Target, a phasin family protein: MEYKDFLETMRSFYKMGFGVSKTSLDLMKVAADSYVSLYEVYLRQVVPSEVFDSVKKSVEMYSESQAKVFENFRKLLDQLEKQQDEIFKRMIELTEKAQKKEKQ

Starting binder, a 75-residue minibinder: DDLDDIRDVVSEVFGLIMRFWKLPQDLMKDFIDENEDDLDDELLDLFLLFLKNSEKVADAEKDFFDRFFGGDDDD

In silico complex, binder last:
């Protein structure tokens, strides 16, 4: 009985942990996008106006690559969450099996 | 200046995330230590695997932060 209550508490913690991590990833992306925007402003001040379109395109390509990196890490977090979910289900299954054995 | 402030906030948030992952790891370690004699071997192996995977998540997130925002290596 105590093991099942403990396991449900642990489930709540790790589910909240993955939620916090995904939210924090979103905040980190906002910060990264802000760095890219400031860098574009700086470049426009130091390059001739004839190359502004080229600068804009390069910044856009970098931003797309950056978004893919964050998306790929989010997918990794989803995979790890699924792995923890499977381990948790197995722990519950074995805990219930052990309780049935004891009671016969 | 403003970039330094943003980096400081991100670093503080990341520190809180790492402490947040550590709490359930410590709770699982304490539970295992207190109940090791009562756990059969298969269930104990699952608790240890759960703990190992939790540490893997924390390590992956640390590696991501260091790779993307970590400009503090001194080489």
């Amino acid at each position: 009985m105590e093991y099942k209550d403990f396991l449900e508490t642990m489930r709540s913690f790790y589910k909240m942990g993955f939620g916090v991590s995904k939210t924090s990833l979103d905040l980190m992306k906002v910060a990264a996008d802000s760095y890219v925007s400031l860098y574009e402003v700086y470049l426009r001040q130091v390059v001739p106006s004839e190359v502004f379109d080229s600068v804009k395109k390069s910044v856009e390509m970098y931003s797309e690559s950056q978004a893919k990196v964050f998306e790929n890490f989010r997918k990794l977090l989803d995979q790890l969450e699924k792995q923890q979910d499977e381990i948790f289900k197995r722990m519950i299954e074995l805990t219930e099996k052990a309780q049935k054995k004891e009671k016969q | 200046d403003d970039l330094d402030d943003i980096r400081d906030v991100v670093s503080e948030v990341f520190g809180l995330i790492m402490r947040f992952w550590k709490l359930p790891q410590d709770l699982m370690k304490d539970f295992i230590d207190e109940n090791e004699d009562d756990l059969d071997d298969e269930l104990l192996d699952l608790f240890l695997l759960f703990l190992k995977n939790s540490e893997k998540v924390a390590d992956a997130e640390k590696d991501f932060f260091d790779r993307f925002f970590g400009g503090d290596d001194d080489d």

The site is a long, mostly hydrophobic surface on the target's helices. The binder's first helix lies along the target from Y3 to L38, while its second also reaches target residues from Q66 to L94. All structures here are models, and all effects on binding are computed estimates that no experiment has tested. Each variant is built on the current lead, the best design so far, and compared with it.

## Variant 1: F14Y

Binder F14, in the first helix, packs against target M28, and F14Y adds a hydroxyl to its ring. My read of the prediction is a gain in affinity, so this becomes the current lead. The tyrosine makes no steady target contact in this model. Elsewhere, binder K56 picks up target L80, while contacts with target L38 and M91 lapse. These shifts do not explain the gain.

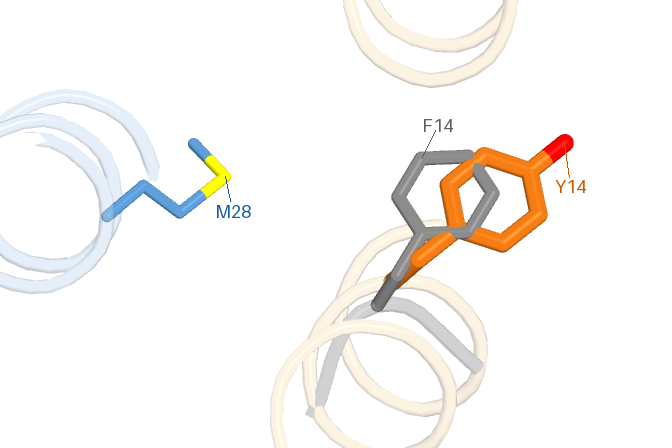
F14Y beside target M28, with the old side chain in gray, the new one in orange and target residues in blue. The close-ups each come from a single predicted structure, whose polar contacts are dashed; the text goes by what most predictions agree on, which may be fewer bonds.

## Variant 2: S54G

S54G removes a small side chain in the second helix that only grazes target Q84. The predicted consequence is that binding worsens, and the serine stays. Glycine lies loosely near target Y14 and Q84, and binder P24 and Q25 gain contacts with that tyrosine. Glycine's flexibility may cost the helix some stability, but the contacts offer no clear cause.

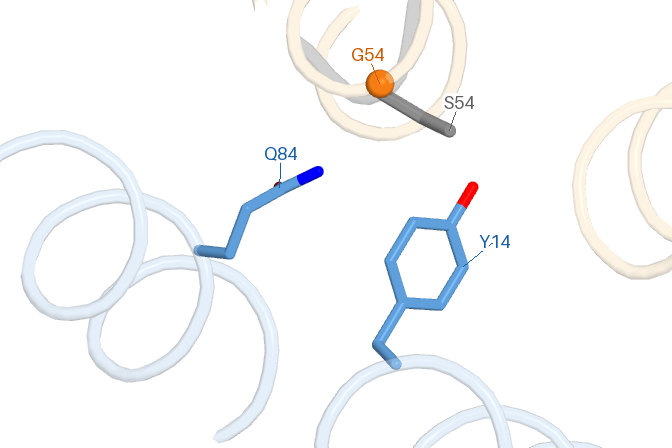
S54G with target Y14 and Q84.

## Variant 3: V13T and L39N

Both mutations make a hydrophobic position polar. Binder V13 brushes target S24, and L39, in the connecting loop, packs against target Y3. What the pair does in the model is reduce binding, so neither is kept. T13 remains marginal, N39 packs against Y3 and hydrogen-bonds to it, and binder F47 loses target L7. A new hydrogen bond may not repay lost hydrophobic surface, though either mutation could be responsible.

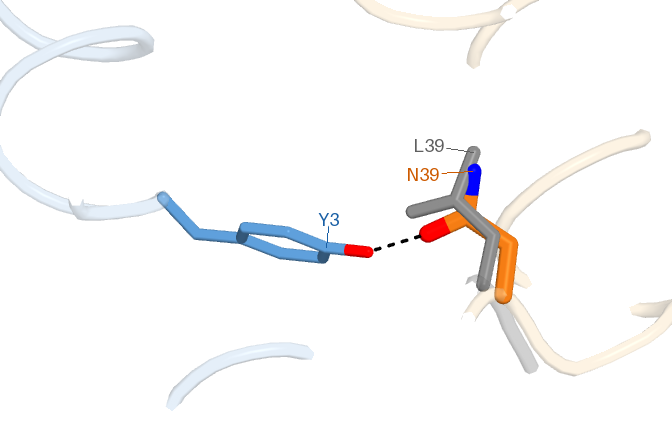
L39N with target Y3.

## Variant 4: W21F

Binder W21 rests on target G17 and F18 and hydrogen-bonds to target S21. W21F substitutes a smaller ring with no hydrogen-bond donor. In our computational screen, this is predicted to weaken binding greatly, and it is discarded. No reliable bound structure emerges to inspect. The tryptophan's breadth and its ring NH are both plausible things to miss.

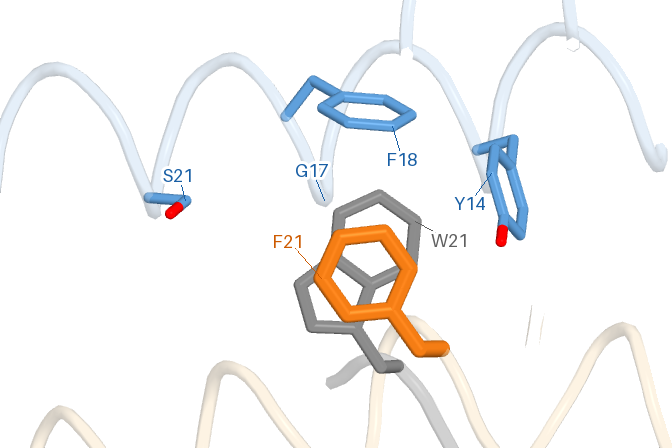
W21F with target Y14, G17, F18 and S21.

## Variant 5: F20Y

F20Y adds a hydroxyl to a first-helix ring that lies against target M16 and G17. Going by the model, there is probably no real difference in affinity, so the current lead stands. Tyrosine keeps both contacts, and binder I6 gains target A31. The ring appears to do the same job with or without the hydroxyl here.

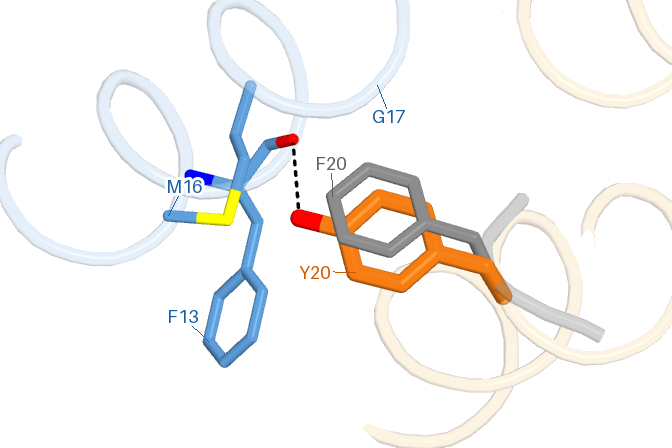
F20Y with target F13, M16 and G17.

## Variant 6: F50A

Binder F50, in the second helix, packs against target M10, Y14, Q84, I87 and M91, and its backbone hydrogen-bonds to Q84. F50A cuts the side chain to a methyl group. Binding is predicted to improve, and the mutation is carried forward.

Alanine gives up that packing but makes backbone hydrogen bonds to target Y14 and Q84. Binder I6, V13 and P24 gain target A31, M28 and Y14, respectively, while some other contacts fade. Perhaps the ring crowded the interface, and removing it lets the helices settle differently. A residue that touches many neighbors does not necessarily fit them well.

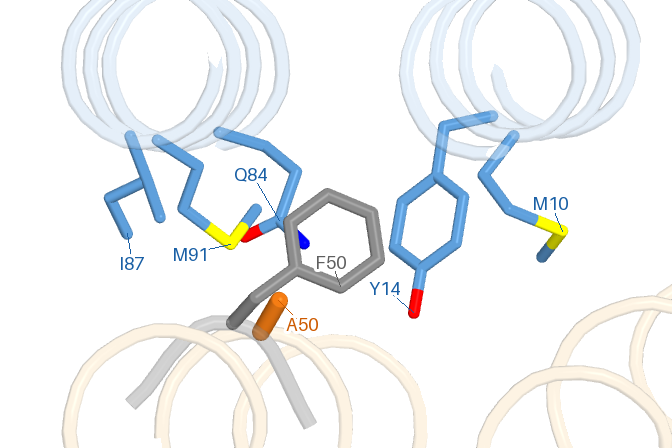
F50A with target M10, Y14, Q84, I87 and M91.

## Variant 7: F20Y with A50 in place

F20Y returns on the lead carrying A50, where binder F20 still lies against target M16 and G17. This time, what it does is boost predicted binding, and it joins the current lead. Tyrosine keeps those contacts and adds target V20. Binder V13 gains target L27 and F69 gains A31, although the hydrogen bond from A50 to Q84 is among the losses. Since only F50A separates the two backgrounds, it may have shifted the fit to suit tyrosine.

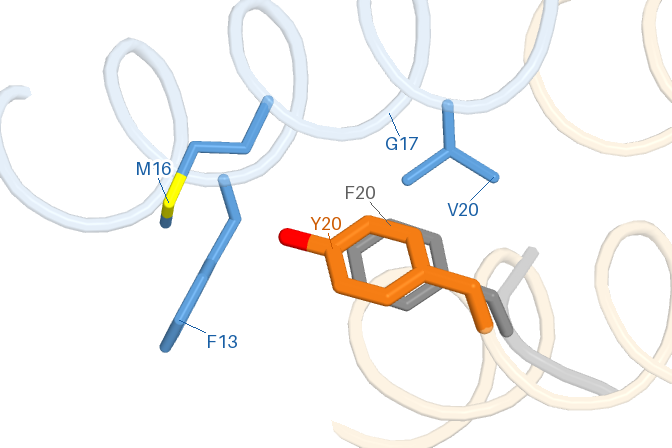
F20Y with target F13, M16, G17 and V20.

## Variant 8: W21F with Y20 and A50 in place

Binder W21 now packs against target Y14 as well as G17 and F18, and still hydrogen-bonds to S21. Our screen predicts that W21F weakens binding sharply here too, so tryptophan stays. This model does show a pose: phenylalanine keeps the same packing partners but cannot make the bond to S21. That points to the hydrogen bond as important, although the smaller ring may also contribute.

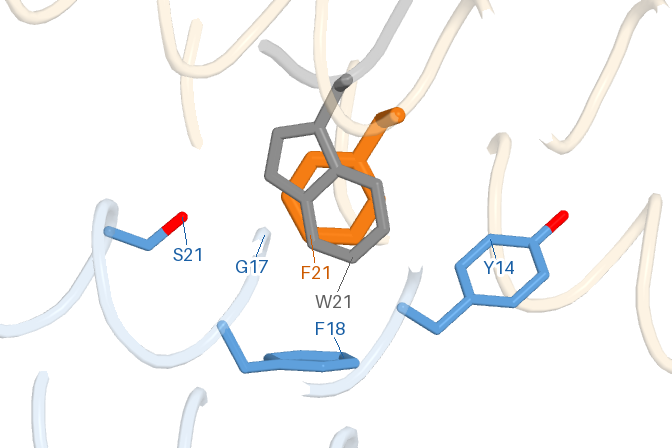
W21F with target Y14, G17, F18 and S21.

## Variant 9: E61K and F69G

Binder E61 hydrogen-bonds to target S21 and packs against S21 and F73, while F69, at the end of the second helix, covers target M28, A31, A32 and Y35. E61K reverses a charge and F69G deletes a ring. I read the prediction as a large loss in affinity, and both are dropped. The model finds no dependable pose. Uncovering the hydrophobic patch and introducing a positive charge could each be costly, and this variant cannot separate them.

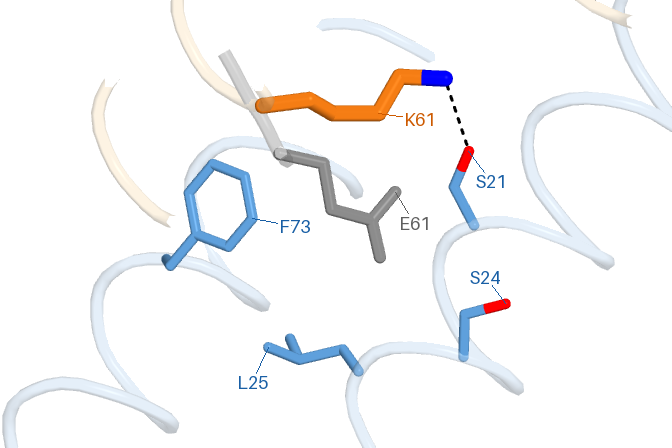
E61K with target S21, S24, L25 and F73.

## Variant 10: R7K

R7K swaps one positive side chain for another in the first helix, where binder R7 only skims target Y35. The computed result is that binding worsens, so arginine remains. Lysine is just as distant from Y35, and the only new contact is between binder A60 and target F73. The contacts leave this loss unexplained.

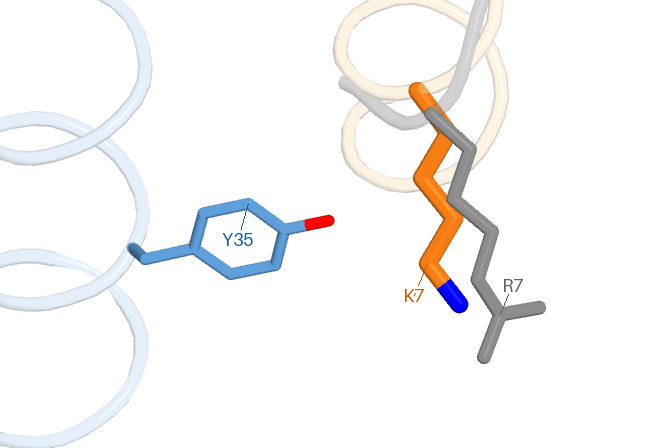
R7K with target Y35.

## Variant 11: R7K and L16F

Here R7K, at the fringe of target Y35, comes with L16F, which enlarges a first-helix residue resting on target V20. Together they reduce predicted binding, and neither is adopted. F16 still meets V20, but binder Y20 loses it, amid other gains and losses. The larger ring may displace its neighbor, though R7K was unfavorable alone and could account for the result.

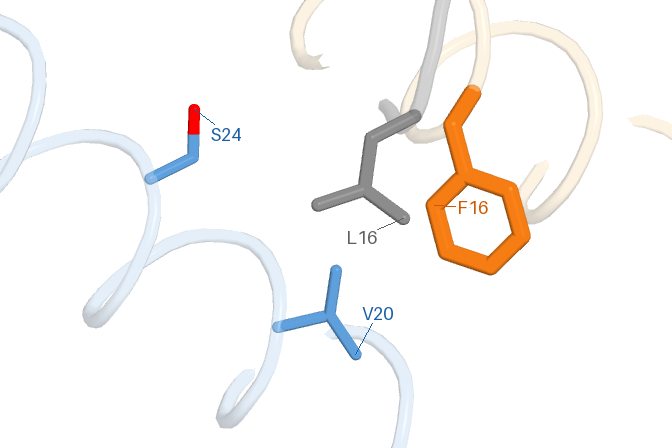
L16F with target V20 and S24.

## Variant 12: F47V

Binder F47, in the second helix, reaches target F6, L7 and M91. F47V substitutes a short, branched side chain. The screen predicts weaker binding, and the current lead is unchanged. Of those partners, valine retains only M91, while nearby binder A50 gains target Q84 and F88. Valine may fill the space poorly, and branching next to the backbone also tends to suit helices badly.

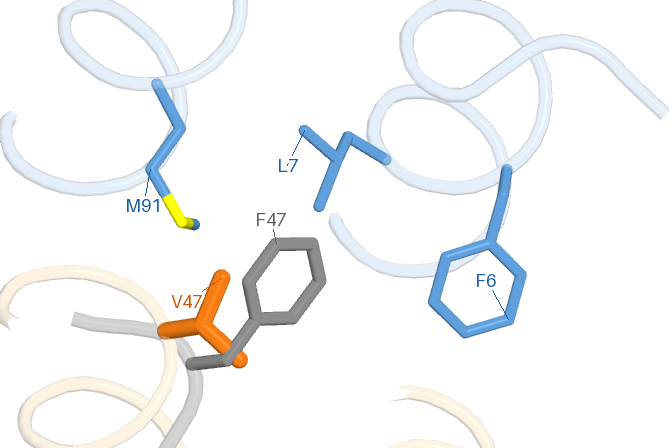
F47V with target F6, L7 and M91.

## Variant 13: S54G and D63Q

Binder S54 now packs against target Y14, and D63, further along the second helix, has no lasting target contact. S54G removes the serine side chain and D63Q removes a negative charge. My read of the model is a probable gain in affinity, and both enter the current lead.

G54 hardly touches Y14, and Q63 stays clear of the target. Far away, binder L3 and R7 gain backbone hydrogen bonds with target Y35, while I6 and V13 lose contacts. Glutamine favors helices more than aspartate does, which might offset the glycine. However, the background has also changed since S54G was tried alone, so neither mutation can take the credit.

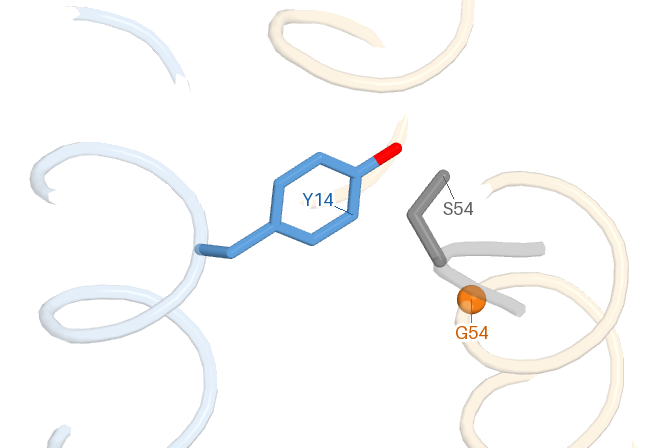
S54G with target Y14.

## Variant 14: L23M, F47L, E61H and F64I

Binder L23 grazes target F13, F47 packs against L7 and M91, E61 now hydrogen-bonds to S24, and F64 covers L25, M28, V69, F70 and F73. With L23M, F47L, E61H and F64I together, binding is predicted to improve, and all are carried forward.

M23 packs properly against F13, L47 keeps M91, H61 rests on S21, and I64 keeps M28, F70 and F73. Methionine's reach and a neutral residue at 61 may suit this hydrophobic surface, but no single effect is isolated. Leucine gives up L7 just as valine did, so that contact appears dispensable, at least in this combination.

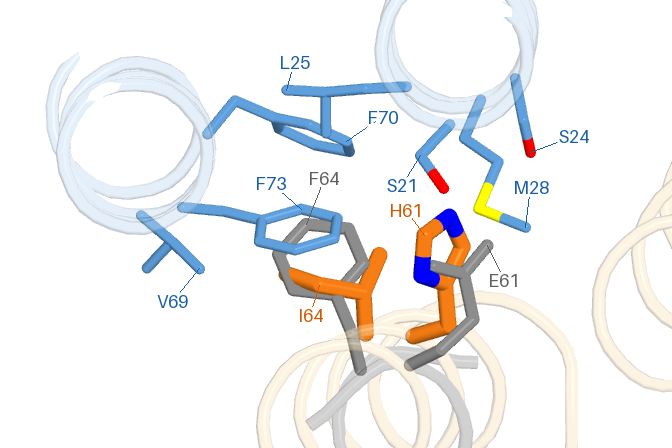
F64I and E61H with target S21, S24, L25, M28, V69, F70 and F73.

## Variant 15: A50K

Binder A50 meets target Q84 through a backbone hydrogen bond. A50K puts a long, charged side chain there. What this does is cut predicted binding severely, so alanine stays. The model cannot place the binder with confidence. Bulky phenylalanine still allowed a pose at this position, which suggests that burying a charge among hydrophobic target residues matters beyond size alone.

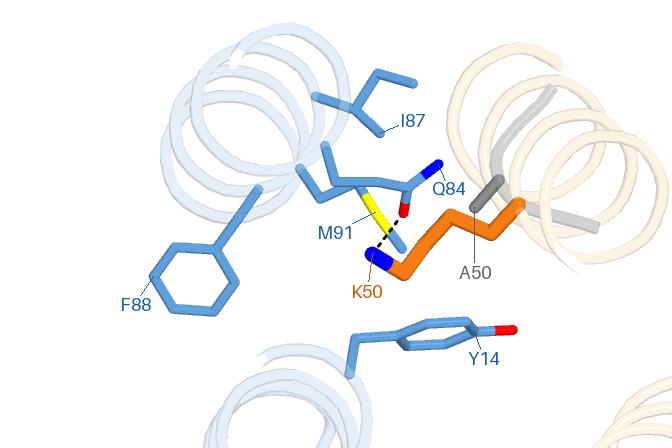
A50K with target Y14, Q84, I87, F88 and M91.

## Variant 16: N35H

Binder N35, at the end of the first helix, packs against target Y3 and hydrogen-bonds to it. In our screen, N35H is predicted to leave binding about unchanged, and it is not taken up. Histidine reproduces both interactions, so either polar side chain seems to serve.

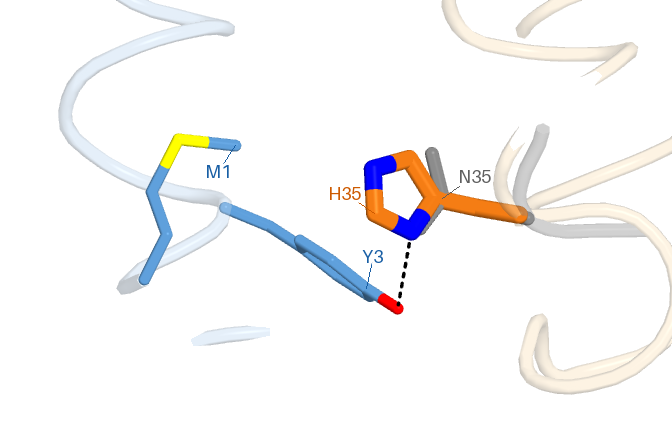
N35H with target M1 and Y3.

## Variant 17: L51I

L51I reshapes a second-helix side chain that only brushes target Y14. I read the prediction as no real difference in affinity, and leucine is retained. Isoleucine is equally peripheral, which probably explains why the swap matters so little.

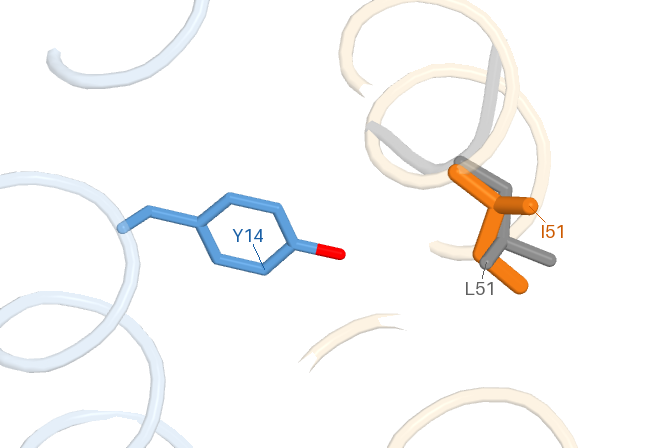
L51I with target Y14.

## What the predictions favor

The best design overall is variant 14, which carries F14Y, F20Y, L23M, F47L, F50A, S54G, E61H, D63Q and F64I. It is predicted to bind far better than the starting design, with a confidently modeled interface.

Final binder: DDLDDIRDVVSEVYGLIMRYWKMPQDLMKDFIDENEDDLDDELLDLLLLALKNGEKVADAHKQIFDRFFGGDDDD

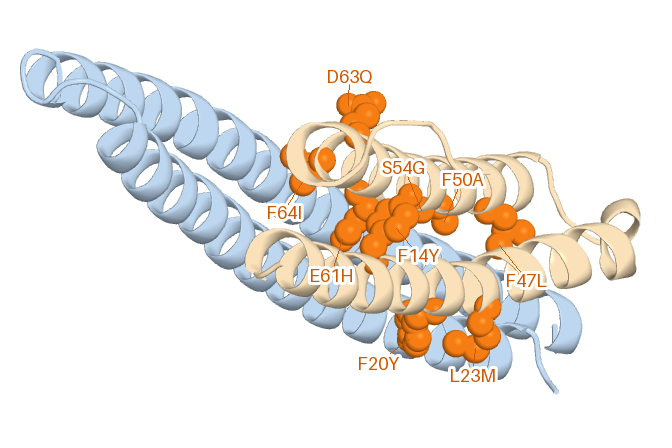
The final complex, with the target in pale blue, the binder in pale orange and side chains that differ from the start as orange spheres.

The predictions favor broad hydrophobic coverage with well-placed hydrogen bonds. The clearest preference is tryptophan at binder position 21, lying over target Y14, G17 and F18 and bonding to S21. Position 50 does best with a small, uncharged residue. Alongside that alanine, tyrosine is favored at 20, where the final model shows it bonding to the backbone of target F13. Tyrosine is also preferred at 14, where it ends up against target M28.

The remaining coverage comes largely from hydrophobic residues, mostly untested individually: binder M23 and L27 on target F13, F31 and L39 on Y3, L43, L46 and L47 around M91, I64 and F68 around F70, and F69 on the patch from M28 to Y35. Position 35 accepts asparagine or histidine, and 51 accepts leucine or isoleucine.

The models argue against phenylalanine at 21, lysine at 7 or 50, valine at 47, and the pairs V13T with L39N and E61K with F69G. Because F20Y and S54G fare differently in different company, each preference is best rechecked as the surrounding sequence changes.